# A Phenylalanine Between Helices: Reading a Binder Interface on a TPR Protein

Let's begin with one residue: a phenylalanine on a helix of the target, its greasy ring touched by three side chains from the binder. Most of this site resembles it, hydrophobic in the middle with charged residues around it.

The target is a TPR-domain-containing protein from unclassified Deltaproteobacteria, annotated as an ancillary SecYEG translocon subunit/cell division coordinator CpoB. TPR domains are stacks of helix pairs that often serve as docking surfaces for other proteins. Everything here, structures and outcomes alike, is computed; nothing has been measured in an assay.

Target sequence: MTRAALQLLIALASLGFMSGCYEGPAPALLSDQTTEAAMAMAQSYHTQADIAVENNDLQSAANAMTELIEALERTSKRQDEVADLVMDASGRLSRILSEEGKLDEALEAVESGLERGGERSKTSLFAGYLWQSRGDILRQQGDDRGAVESHRAAIVIFKRLLDQKPSQKP

Starting binder, a 64-residue miniprotein: MFELYAEFKALGFSSEEIEEEIVEAMREALEELEEEFPGQPVTLEILLRRAEEIAKRELREMKR

Backbone model:
């Protein structure tokens, strides 16, 4: 076998053709399998948080969301759906921490979620939720000016979604 | 919001389609809230909670 045949075999594997022995980062991982794994993991942790909330165990609920965020960060940071799951979990975590009175930790959870969302944190529905939560936390801390600015950022996102999402300009 | 997201994903919706469904639920929520409480300002919390109720109702109808 010549070098050209070996190069073609490597190129086919790089283009994501299925291999029987090794499941590399082929096309199946770009959208479907990574997303499915992230969703299954998120479902488990959200169920844990739901049960904890039903038992009025907010500490366990917050722990579940923290663990989910850490696990999602190990999956893939650049897929939009994973970023959205991280932002959603960060929002839930912040609300749980706020209910416990842990406002500094709640604010950190929101701000970390906005950072981890990358480009999604500029426009997505989940970013709107995070800005709303940030405003609520800052208000509870007595920072009315920061609260107003955060709520305005949330309104900007939600208004854009309500006004422009169904159409696309060339 | 994860519950809504997961249920729409299970029905085959893309992330973009899920966002559009929730935004449409927000539009419907605004109409319902204006009818129920004319002239009263709507907080984002109230709007989003009503939108989630509407989206859950839609999901139940899809599952039959």
């Amino acid at each position: 076998m010549t070098r050209a045949a070996l190069q073609l075999l490597i190129a086919l594997a790089s283009l994501g053709f299925m291999s029987g022995c090794y499941e590399g980062p082929a096309p199946a991982l770009l959208s479907d399998q990574t997303t499915e794994a992230a969703m299954a993991m998120a479902q488990s942790y959200h169920t844990q948080a739901d049960i904890a909330v039903e038992n009025n165990d907010l500490q366990s609920a917050a722990n579940a969301m923290t663990e989910l965020i850490e696990a999602l960060e190990r999956t893939s940071k650049r897929q939009d759906e994973v970023a959205d799951l991280v932002m959603d979990a960060s929002g839930r975590l912040s609300r749980i921490l706020s209910e416990e009175g842990k406002l500094d930790e709640a604010l950190e959870a929101v701000e970390s979620g906005l950072e981890r969302g990358g480009e999604r944190s500029k426009t997505s529905l989940f970013a709107g939720y995070l800005w709303q939560s940030r405003g609520d936390i800052l208000r509870q801390q007595g920072d009315d000016r920061g609260a107003v600015e955060s709520h305005r950022a949330a309104i900007v996102i939600f208004k854009r979604l309500l006004d422009q999402k169904p159409s696309q300009k060339p | 919001m994860f519950e809504l997201y997961a249920e729409f994903k299970a029905l085959g919706f893309s992330s973009e389609e899920i966002e559009e469904e929730i935004v449409e639920a927000m539009r419907e929520a605004l109409e319902e809230l204006e009818e129920e409480f004319p002239g009263q300002p709507v907080t984002l919390e109230i709007l989003l909670r009503r939108a989630e109720e509407i989206a859950k109702r839609e999901l139940r109808e899809m599952k039959r």

That phenylalanine is Phe158, and the binder's Met26, Leu44 and Leu48 pack against it. Nearby, binder residues Met1, Glu19 and Ile22 meet the target's Leu125, while binder Phe2 sits among the target's Met39, Ala42, Gln43, His46 and Leu85. Each design below changes the baseline, the best binder so far. Try to guess each outcome before you reach it.

## The polar contacts at Tyr129 and Glu81

We start on helix 3 of the binder with Glu52→Asp. Glu52 hydrogen-bonds to the target's Tyr129. Glu52→Asp vs. the baseline, in predicted binding: a tie. The baseline stays. Asp52 has no steady contact, the pose shifts, and Met1 leaves the target's Asp88. Aspartate is one carbon shorter, which probably explains the lost hydrogen bond, yet the loss costs little here.

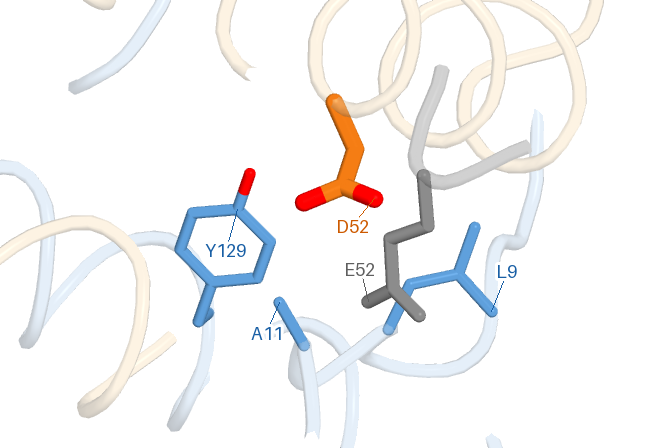
Close-up of Glu52→Asp near the target's Tyr129, with the old side chain gray, the new one orange and target residues blue. Throughout, dashed lines are the polar contacts of just the one model drawn; the description keeps to bonds found in a majority of the models.

Next, helix 1, and Lys9→Arg. Lys9 packs on the target's Met39 and forms a salt bridge with Glu81. The effect of this replacement on predicted binding, judged against the baseline, is neutral, so the baseline stays. Arg9 keeps Met39 but not the salt bridge, while Leu44 gains a contact with Ala154. Both side chains are long and positively charged, so a small effect is plausible.

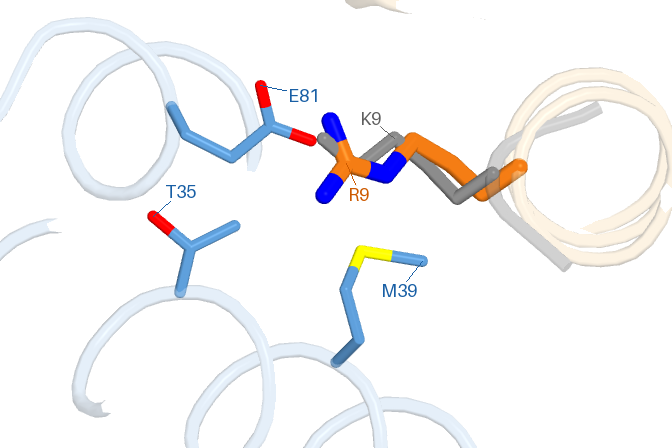
Close-up of Lys9→Arg with the target's Thr35, Met39 and Glu81.

## Helix 2 along Leu125 and Leu162

Now a pair on helix 2: Ile22→Gly with Met26→Leu. Ile22 packs on the target's Leu125, and Met26 on Phe158 and Leu162. Of the two, the baseline and this double variant, the better predicted binder is the baseline, plainly. Gly22 hardly meets Leu125, and Leu26 keeps Phe158 but loses Leu162. Met1 also leaves Asp88, and Glu19 no longer packs on Leu125. The likely reason is lost hydrophobic contact, though the pair can't tell us which replacement matters more.

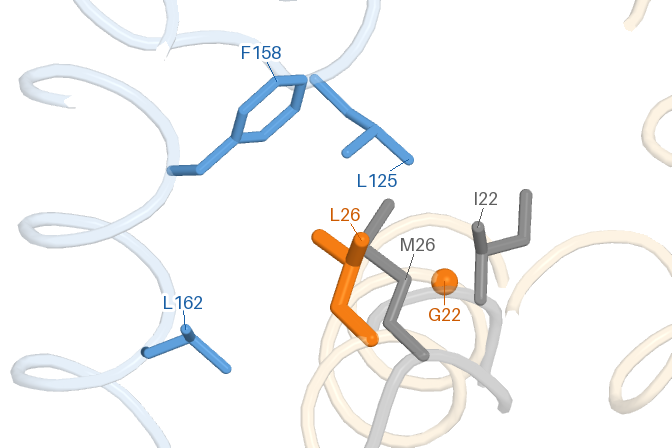
Close-up of Ile22→Gly and Met26→Leu with the target's Leu125, Phe158 and Leu162.

Another pair on the same helix: Glu20→Arg with Val23→Ile. Glu20 is only marginally in contact with the target's Lys165; Val23 packs on Leu161 and Leu162. Glu20→Arg plus Val23→Ile vs. the baseline, in predicted binding: a plain advantage to the baseline. Ile23 keeps both leucines, and Arg20 makes only a marginal contact with Gln168. These contacts don't explain the drop, and we can't assign it to either replacement.

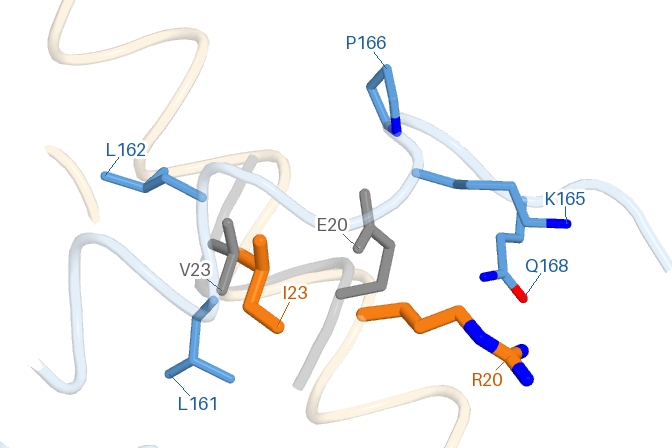
Close-up of Glu20→Arg and Val23→Ile with the target's Leu161, Leu162, Lys165, Pro166 and Gln168.

One position back is Glu19→Pro. Glu19 hydrogen-bonds to the backbone of the target's Leu125 and packs on Leu125 and Leu161. The effect on predicted binding, judged against the baseline, is a large reduction. The model can't place this variant confidently, so there are no new contacts to read. Proline tends to break helices, and this one falls within helix 2; that is the likely trouble.

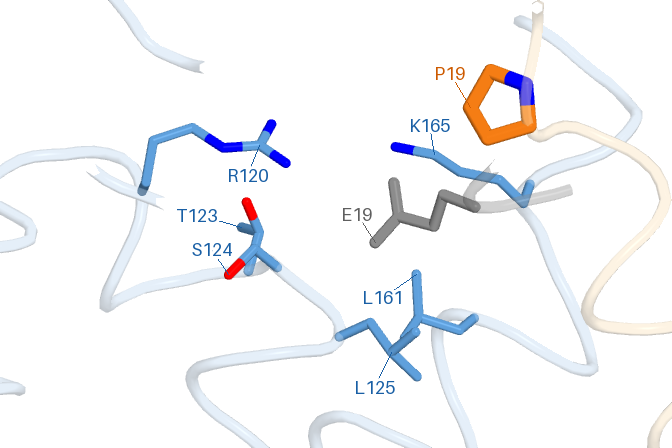
Close-up of Glu19→Pro, laid onto the earlier design's pose, with the target's Arg120, Leu125 and Leu161 among the residues drawn.

## The first residue and the far side of helix 1

At the very start of the chain comes Met1→Trp. Met1 packs on the target's Asp88, Leu125, Phe126 and Tyr129. Of the two, the baseline and the Met1→Trp variant, the better predicted binder is the baseline, by a wide margin. Again the model settles on no reliable pose. Tryptophan is much bulkier and more rigid than methionine, so it may simply not fit among those four residues.

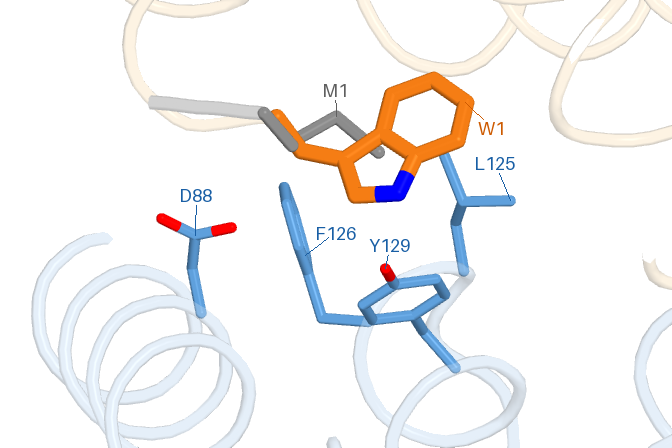
Close-up of Met1→Trp with the target's Asp88, Leu125, Phe126 and Tyr129.

Now Glu7→Gly, on helix 1, where Glu7 has no steady contact with the target. Glu7→Gly vs. the baseline, in predicted binding: a plain advantage to the variant. It becomes the new baseline. Gly7 touches nothing on the target either, so the contacts leave this gain unexplained. It is a surprise, too, since glycine usually loosens a helix.

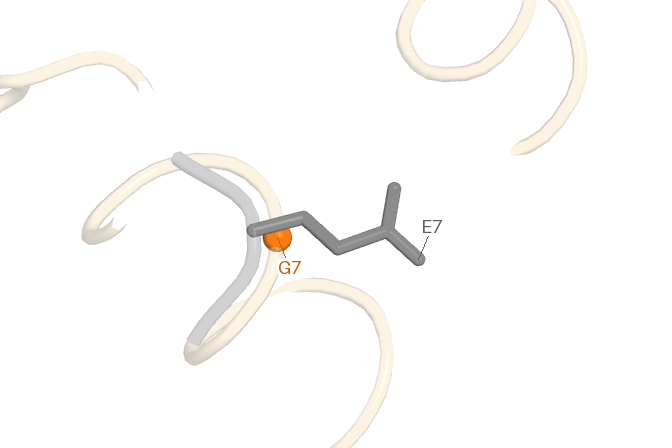
Close-up of Glu7→Gly, where no target residue is close enough to be drawn.

## Helix 3 against Phe158

Back to our phenylalanine, with Leu48→Val. Leu48 packs on the target's Tyr129 and Phe158. The effect of this replacement on predicted binding, judged against the baseline, is a plain reduction. Val48 keeps Tyr129 but loses Phe158. Around it, Met26 trades Leu162 for Leu125, and Glu52 loses its hydrogen bond to Tyr129. Valine is smaller than leucine, and probably leaves Phe158 less well covered.

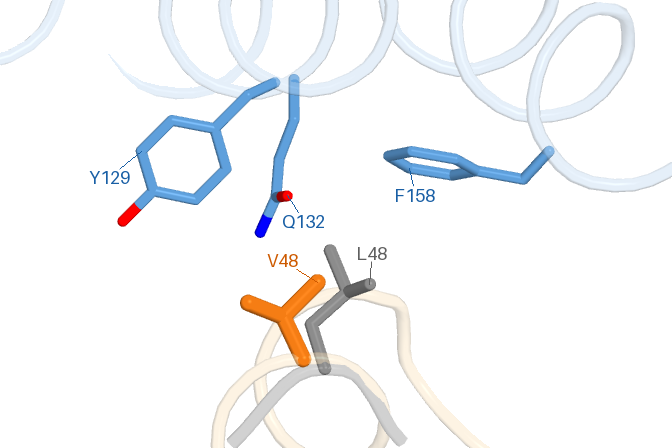
Close-up of Leu48→Val with the target's Tyr129, Gln132 and Phe158.

Its neighbor on the same ring gets Leu44→Ser. Leu44 packs on the target's Gln132 and Phe158. Of the two, the baseline and the Leu44→Ser variant, the better predicted binder is the baseline, plainly. Ser44 gains a hydrogen bond to Gln132 and still touches Phe158. A small polar side chain offers that ring less hydrophobic surface, and the new hydrogen bond doesn't seem to make up for it.

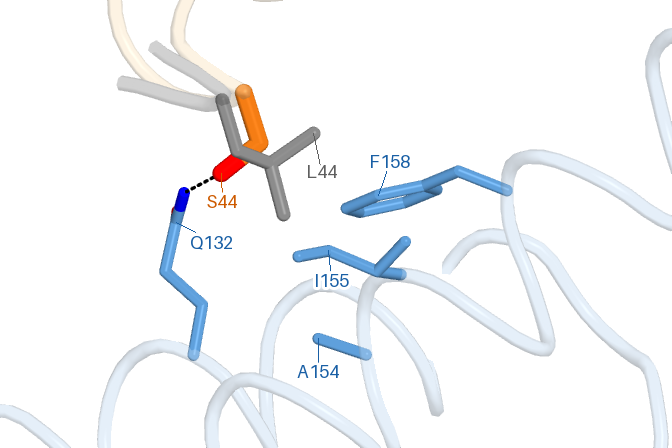
Close-up of Leu44→Ser with the target's Gln132, Ala154, Ile155 and Phe158.

For contrast, here is a residue away from the contacts: Glu21→Asp, on helix 2. Glu21 has no steady target contact. Glu21→Asp vs. the baseline, in predicted binding: a plain advantage to the baseline. Asp21 has no steady contact either, so the interface doesn't tell us why. Aspartate generally favors helices less than glutamate does, which is one possibility.

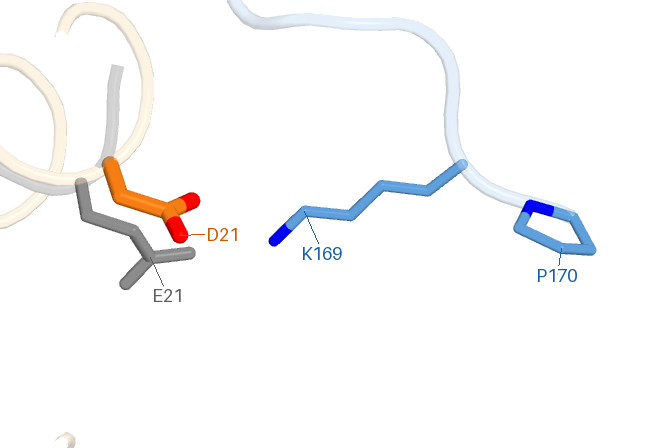
Close-up of Glu21→Asp with the target's Lys169 and Pro170.

## Phe2 by Met39, and Glu19 by Leu125

Now the binder's own phenylalanine, with Phe2→Leu. Phe2 packs on the target's Met39, Ala42, Gln43, His46 and Leu85. The effect on predicted binding, judged against the baseline, is a large reduction, and no trustworthy pose comes back. Leucine is hydrophobic but lacks the flat aromatic ring, which may be what this spot needs.

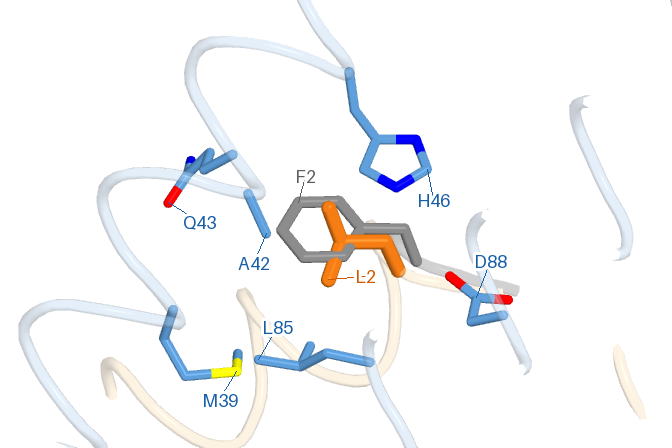
Close-up of Phe2→Leu with the target's Met39, Ala42, Gln43, His46, Leu85 and Asp88.

The same position gives us Phe2→Ile, starting from the same five contacts. Of the two, the baseline and the Phe2→Ile variant, the better predicted binder is the baseline, again by a wide margin. The pose is unreliable here as well. With two aliphatic side chains failing alike in the predictions, being greasy seems not to be enough.

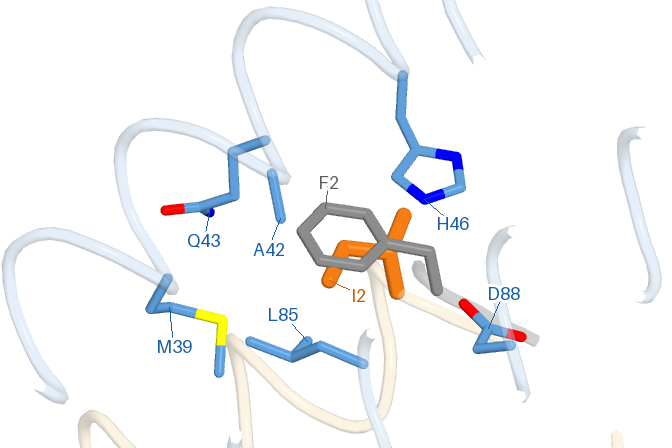
Close-up of Phe2→Ile with the target's Met39, Ala42, Gln43, His46, Leu85 and Asp88.

We return to helix 2 for Glu19→Arg. Remember that Glu19 holds the backbone of the target's Leu125 and packs on Leu125 and Leu161. Glu19→Arg vs. the baseline, in predicted binding: a plain advantage to the baseline. Arg19 keeps Leu161 and hydrogen-bonds to Gln164, but gives up Leu125. The pose shifts: Met1 leaves Asp88, and the backbone of Phe2 hydrogen-bonds to that same aspartate. Losing the Leu125 interaction is the likely cost.

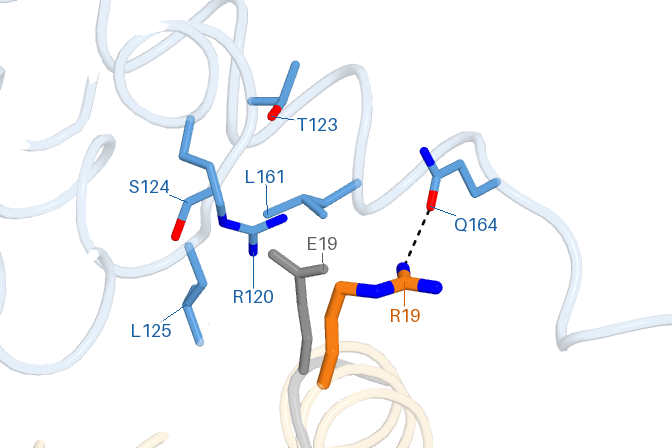
Close-up of Glu19→Arg with the target's Arg120, Leu125, Leu161 and Gln164 among the residues drawn.

What if the negative charge stays? This design pairs Glu19→Asp with Glu21→Val; Glu19 makes the contacts we just saw, and Glu21 makes none that are steady. The effect of the pair on predicted binding, judged against the baseline, is a large reduction. Asp19 forms a salt bridge with the target's Arg120 but loses both Leu125 and Leu161, while Val21 touches nothing steadily. Tyr5 gains Asp84, and Lys9 packs on Glu81. The shorter aspartate probably can't serve Leu125 as glutamate does, though Glu21→Val may share the blame.

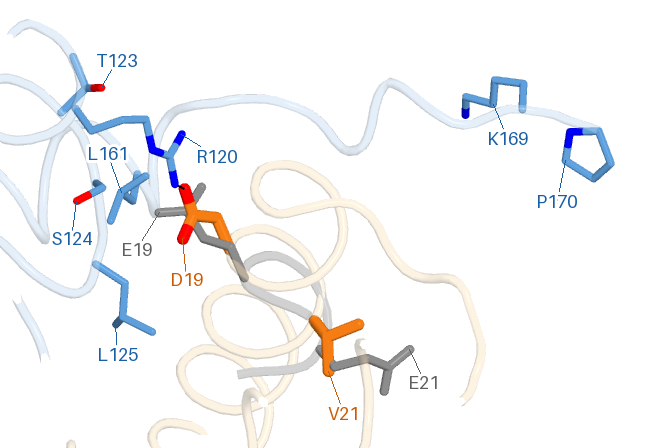
Close-up of Glu19→Asp and Glu21→Val with the target's Arg120, Leu125 and Leu161 among the residues drawn.

## Around Phe158 once more

On helix 3 we have Leu48→Lys with Glu52→Arg. Leu48 packs on the target's Tyr129 and Phe158; Glu52 hydrogen-bonds to Tyr129 and packs on it. Of the two, the baseline and this double variant, the better predicted binder is the baseline, plainly. Lys48 keeps Tyr129 and hydrogen-bonds to Gln132 but loses Phe158, and Arg52 has no steady contact. Elsewhere, Tyr5 gains Asp84, Met26 swaps Leu162 for Leu125 and Tyr129, and Met1 leaves Asp88. A charged side chain is a poor match for Phe158, a likely part of the cost.

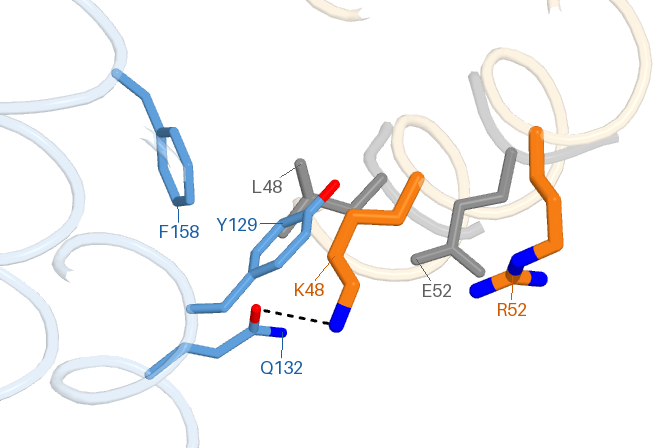
Close-up of Leu48→Lys and Glu52→Arg with the target's Tyr129, Gln132 and Phe158.

Next, Met26→Ala with Leu48→Val. Met26 packs on the target's Phe158 and Leu162, Leu48 on Tyr129 and Phe158. The pair vs. the baseline, in predicted binding: a large advantage to the baseline. No dependable pose emerges. Leu48→Val alone costs less, so trimming Met26 as well probably deepens the loss of hydrophobic contact.

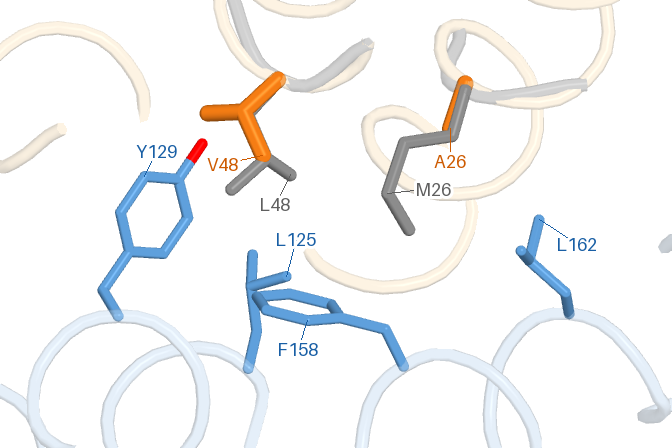
Close-up of Met26→Ala and Leu48→Val, laid onto the earlier design's pose, with the target's Leu125, Tyr129, Phe158 and Leu162.

Now a gentler pair, Leu30→Met with Leu44→Ile. Leu30 is at the margin of the target's Leu162, and Leu44 packs on Gln132 and Phe158. The effect on predicted binding, judged against the baseline, is a plain reduction. Yet Met30 now packs on Leu162, and Ile44 keeps both old contacts and adds Ile155. More contacts, weaker predicted binding: the contact list doesn't explain this one.

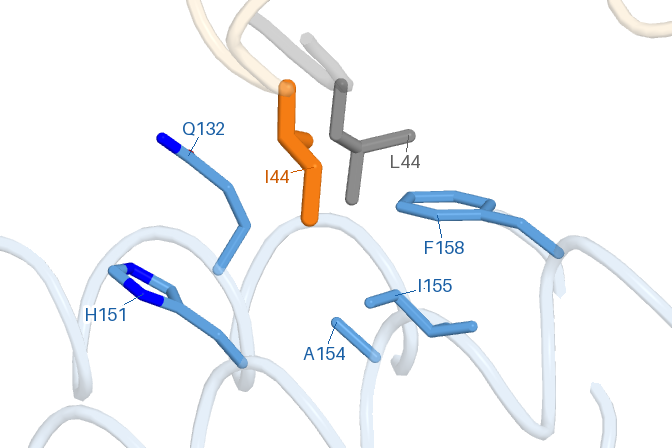
Close-up of Leu44→Ile, from the design that also carries Leu30→Met, with the target's Gln132, His151, Ala154, Ile155 and Phe158.

## Helix 1 between Met39 and Phe126

Here is Tyr5→Leu. Tyr5 packs on the target's Met39, Leu85 and Phe126. Of the two, the baseline and the Tyr5→Leu variant, the better predicted binder is the variant, plainly, and it becomes the new baseline. Leu5 packs on Phe126 and Tyr129, and the pose shifts. Phe2 reaches Gly91 and Arg92 but leaves Met39, Ala6 meets His46, and Met1 loses Asp88 and Phe126. Perhaps the smaller side chain lets helix 1 settle differently.

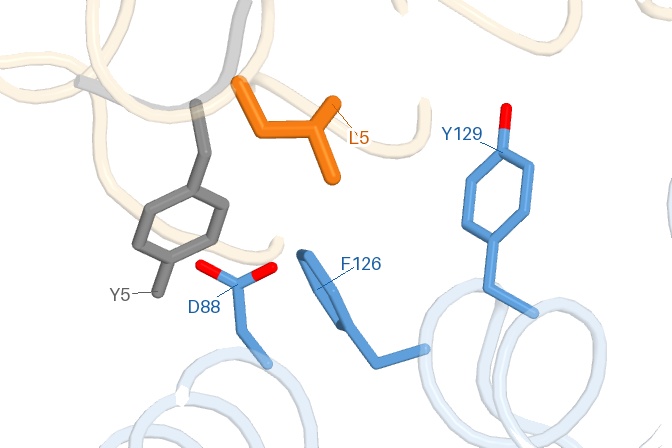
Close-up of Tyr5→Leu, the old binder laid onto the new pose, with the target's Asp88, Phe126 and Tyr129.

In that shifted pose we meet Lys9→Arg with Ser15→Phe. Lys9 now packs on the target's His46, Leu85 and Asp88, with a salt bridge to Asp88. Ser15 hydrogen-bonds to Glu81 through both backbone and side chain, and packs on Asp84 and Phe126. The pair vs. the baseline, in predicted binding: a plain advantage to the variant, which is carried forward. Arg9 forms a salt bridge with Asp32 and packs on Met39; Phe15 packs on Thr35, Met39, Glu81, Asp84 and Leu85. The pose moves again: Met1 regains Asp88, Leu125 and Phe126, Phe2 leaves Gly91 and Arg92, and Leu5 leaves Tyr129. Phe15's large hydrophobic surface probably helps, but the two replacements share the credit.

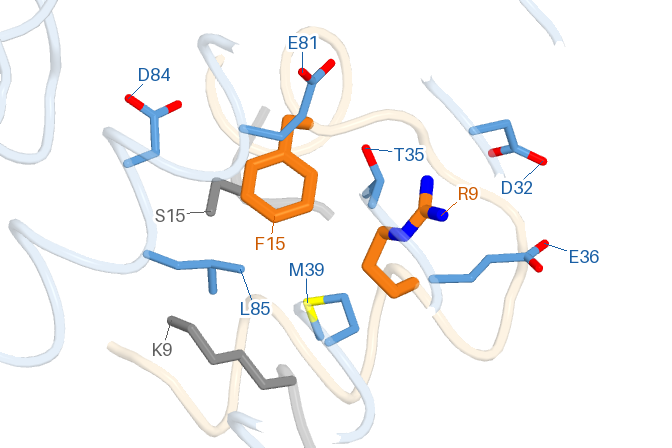
Close-up of Lys9→Arg and Ser15→Phe with the target's Asp32, Thr35, Met39, Glu81, Asp84 and Leu85 among the residues drawn.

## The assembled interface

That last design is the overall best. It carries Glu7→Gly, Tyr5→Leu, Lys9→Arg and Ser15→Phe, and its predicted binding is far better than the starting binder's.

Final binder sequence: MFELLAGFRALGFSFEEIEEEIVEAMREALEELEEEFPGQPVTLEILLRRAEEIAKRELREMKR

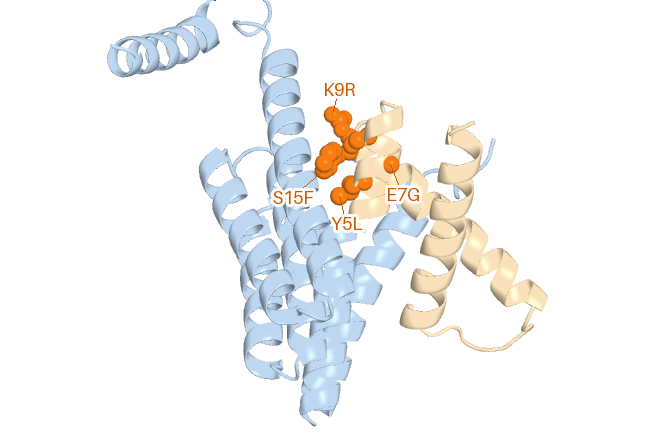
The whole final complex, with the target pale blue, the binder pale orange and the side chains that differ from the start shown as orange spheres.

## What this site wants from a binder

The predictions favor a hydrophobic core with well-placed charges beside it. At position 2 they favor phenylalanine, which in the final model again packs on Met39, Ala42, Gln43, His46 and Leu85; leucine and isoleucine both fare far worse. Methionine suits position 1, where tryptophan appears too bulky. Leucine is preferred over tyrosine at position 5. Phenylalanine at 15 and arginine at 9 work well together, although arginine alone was neutral in an earlier baseline.

Around Phe158, leucine is favored at 44 and 48, and methionine probably at 26, where both alternatives came with partners. Ile22 probably matters to Leu125 for the same hydrophobic reason, with the same caveat. Polar or shortened side chains here are best avoided.

At 19, the predictions favor glutamate, which in the final model engages both Leu125 and Arg120. Proline and arginine do worse there, as does aspartate in its paired design. Glu52's hydrogen bond to Tyr129 looks dispensable, since aspartate ties without it.

Finally, keep some humility about residues that touch nothing. Glycine at 7 helps and aspartate at 21 hurts, and the contacts explain neither.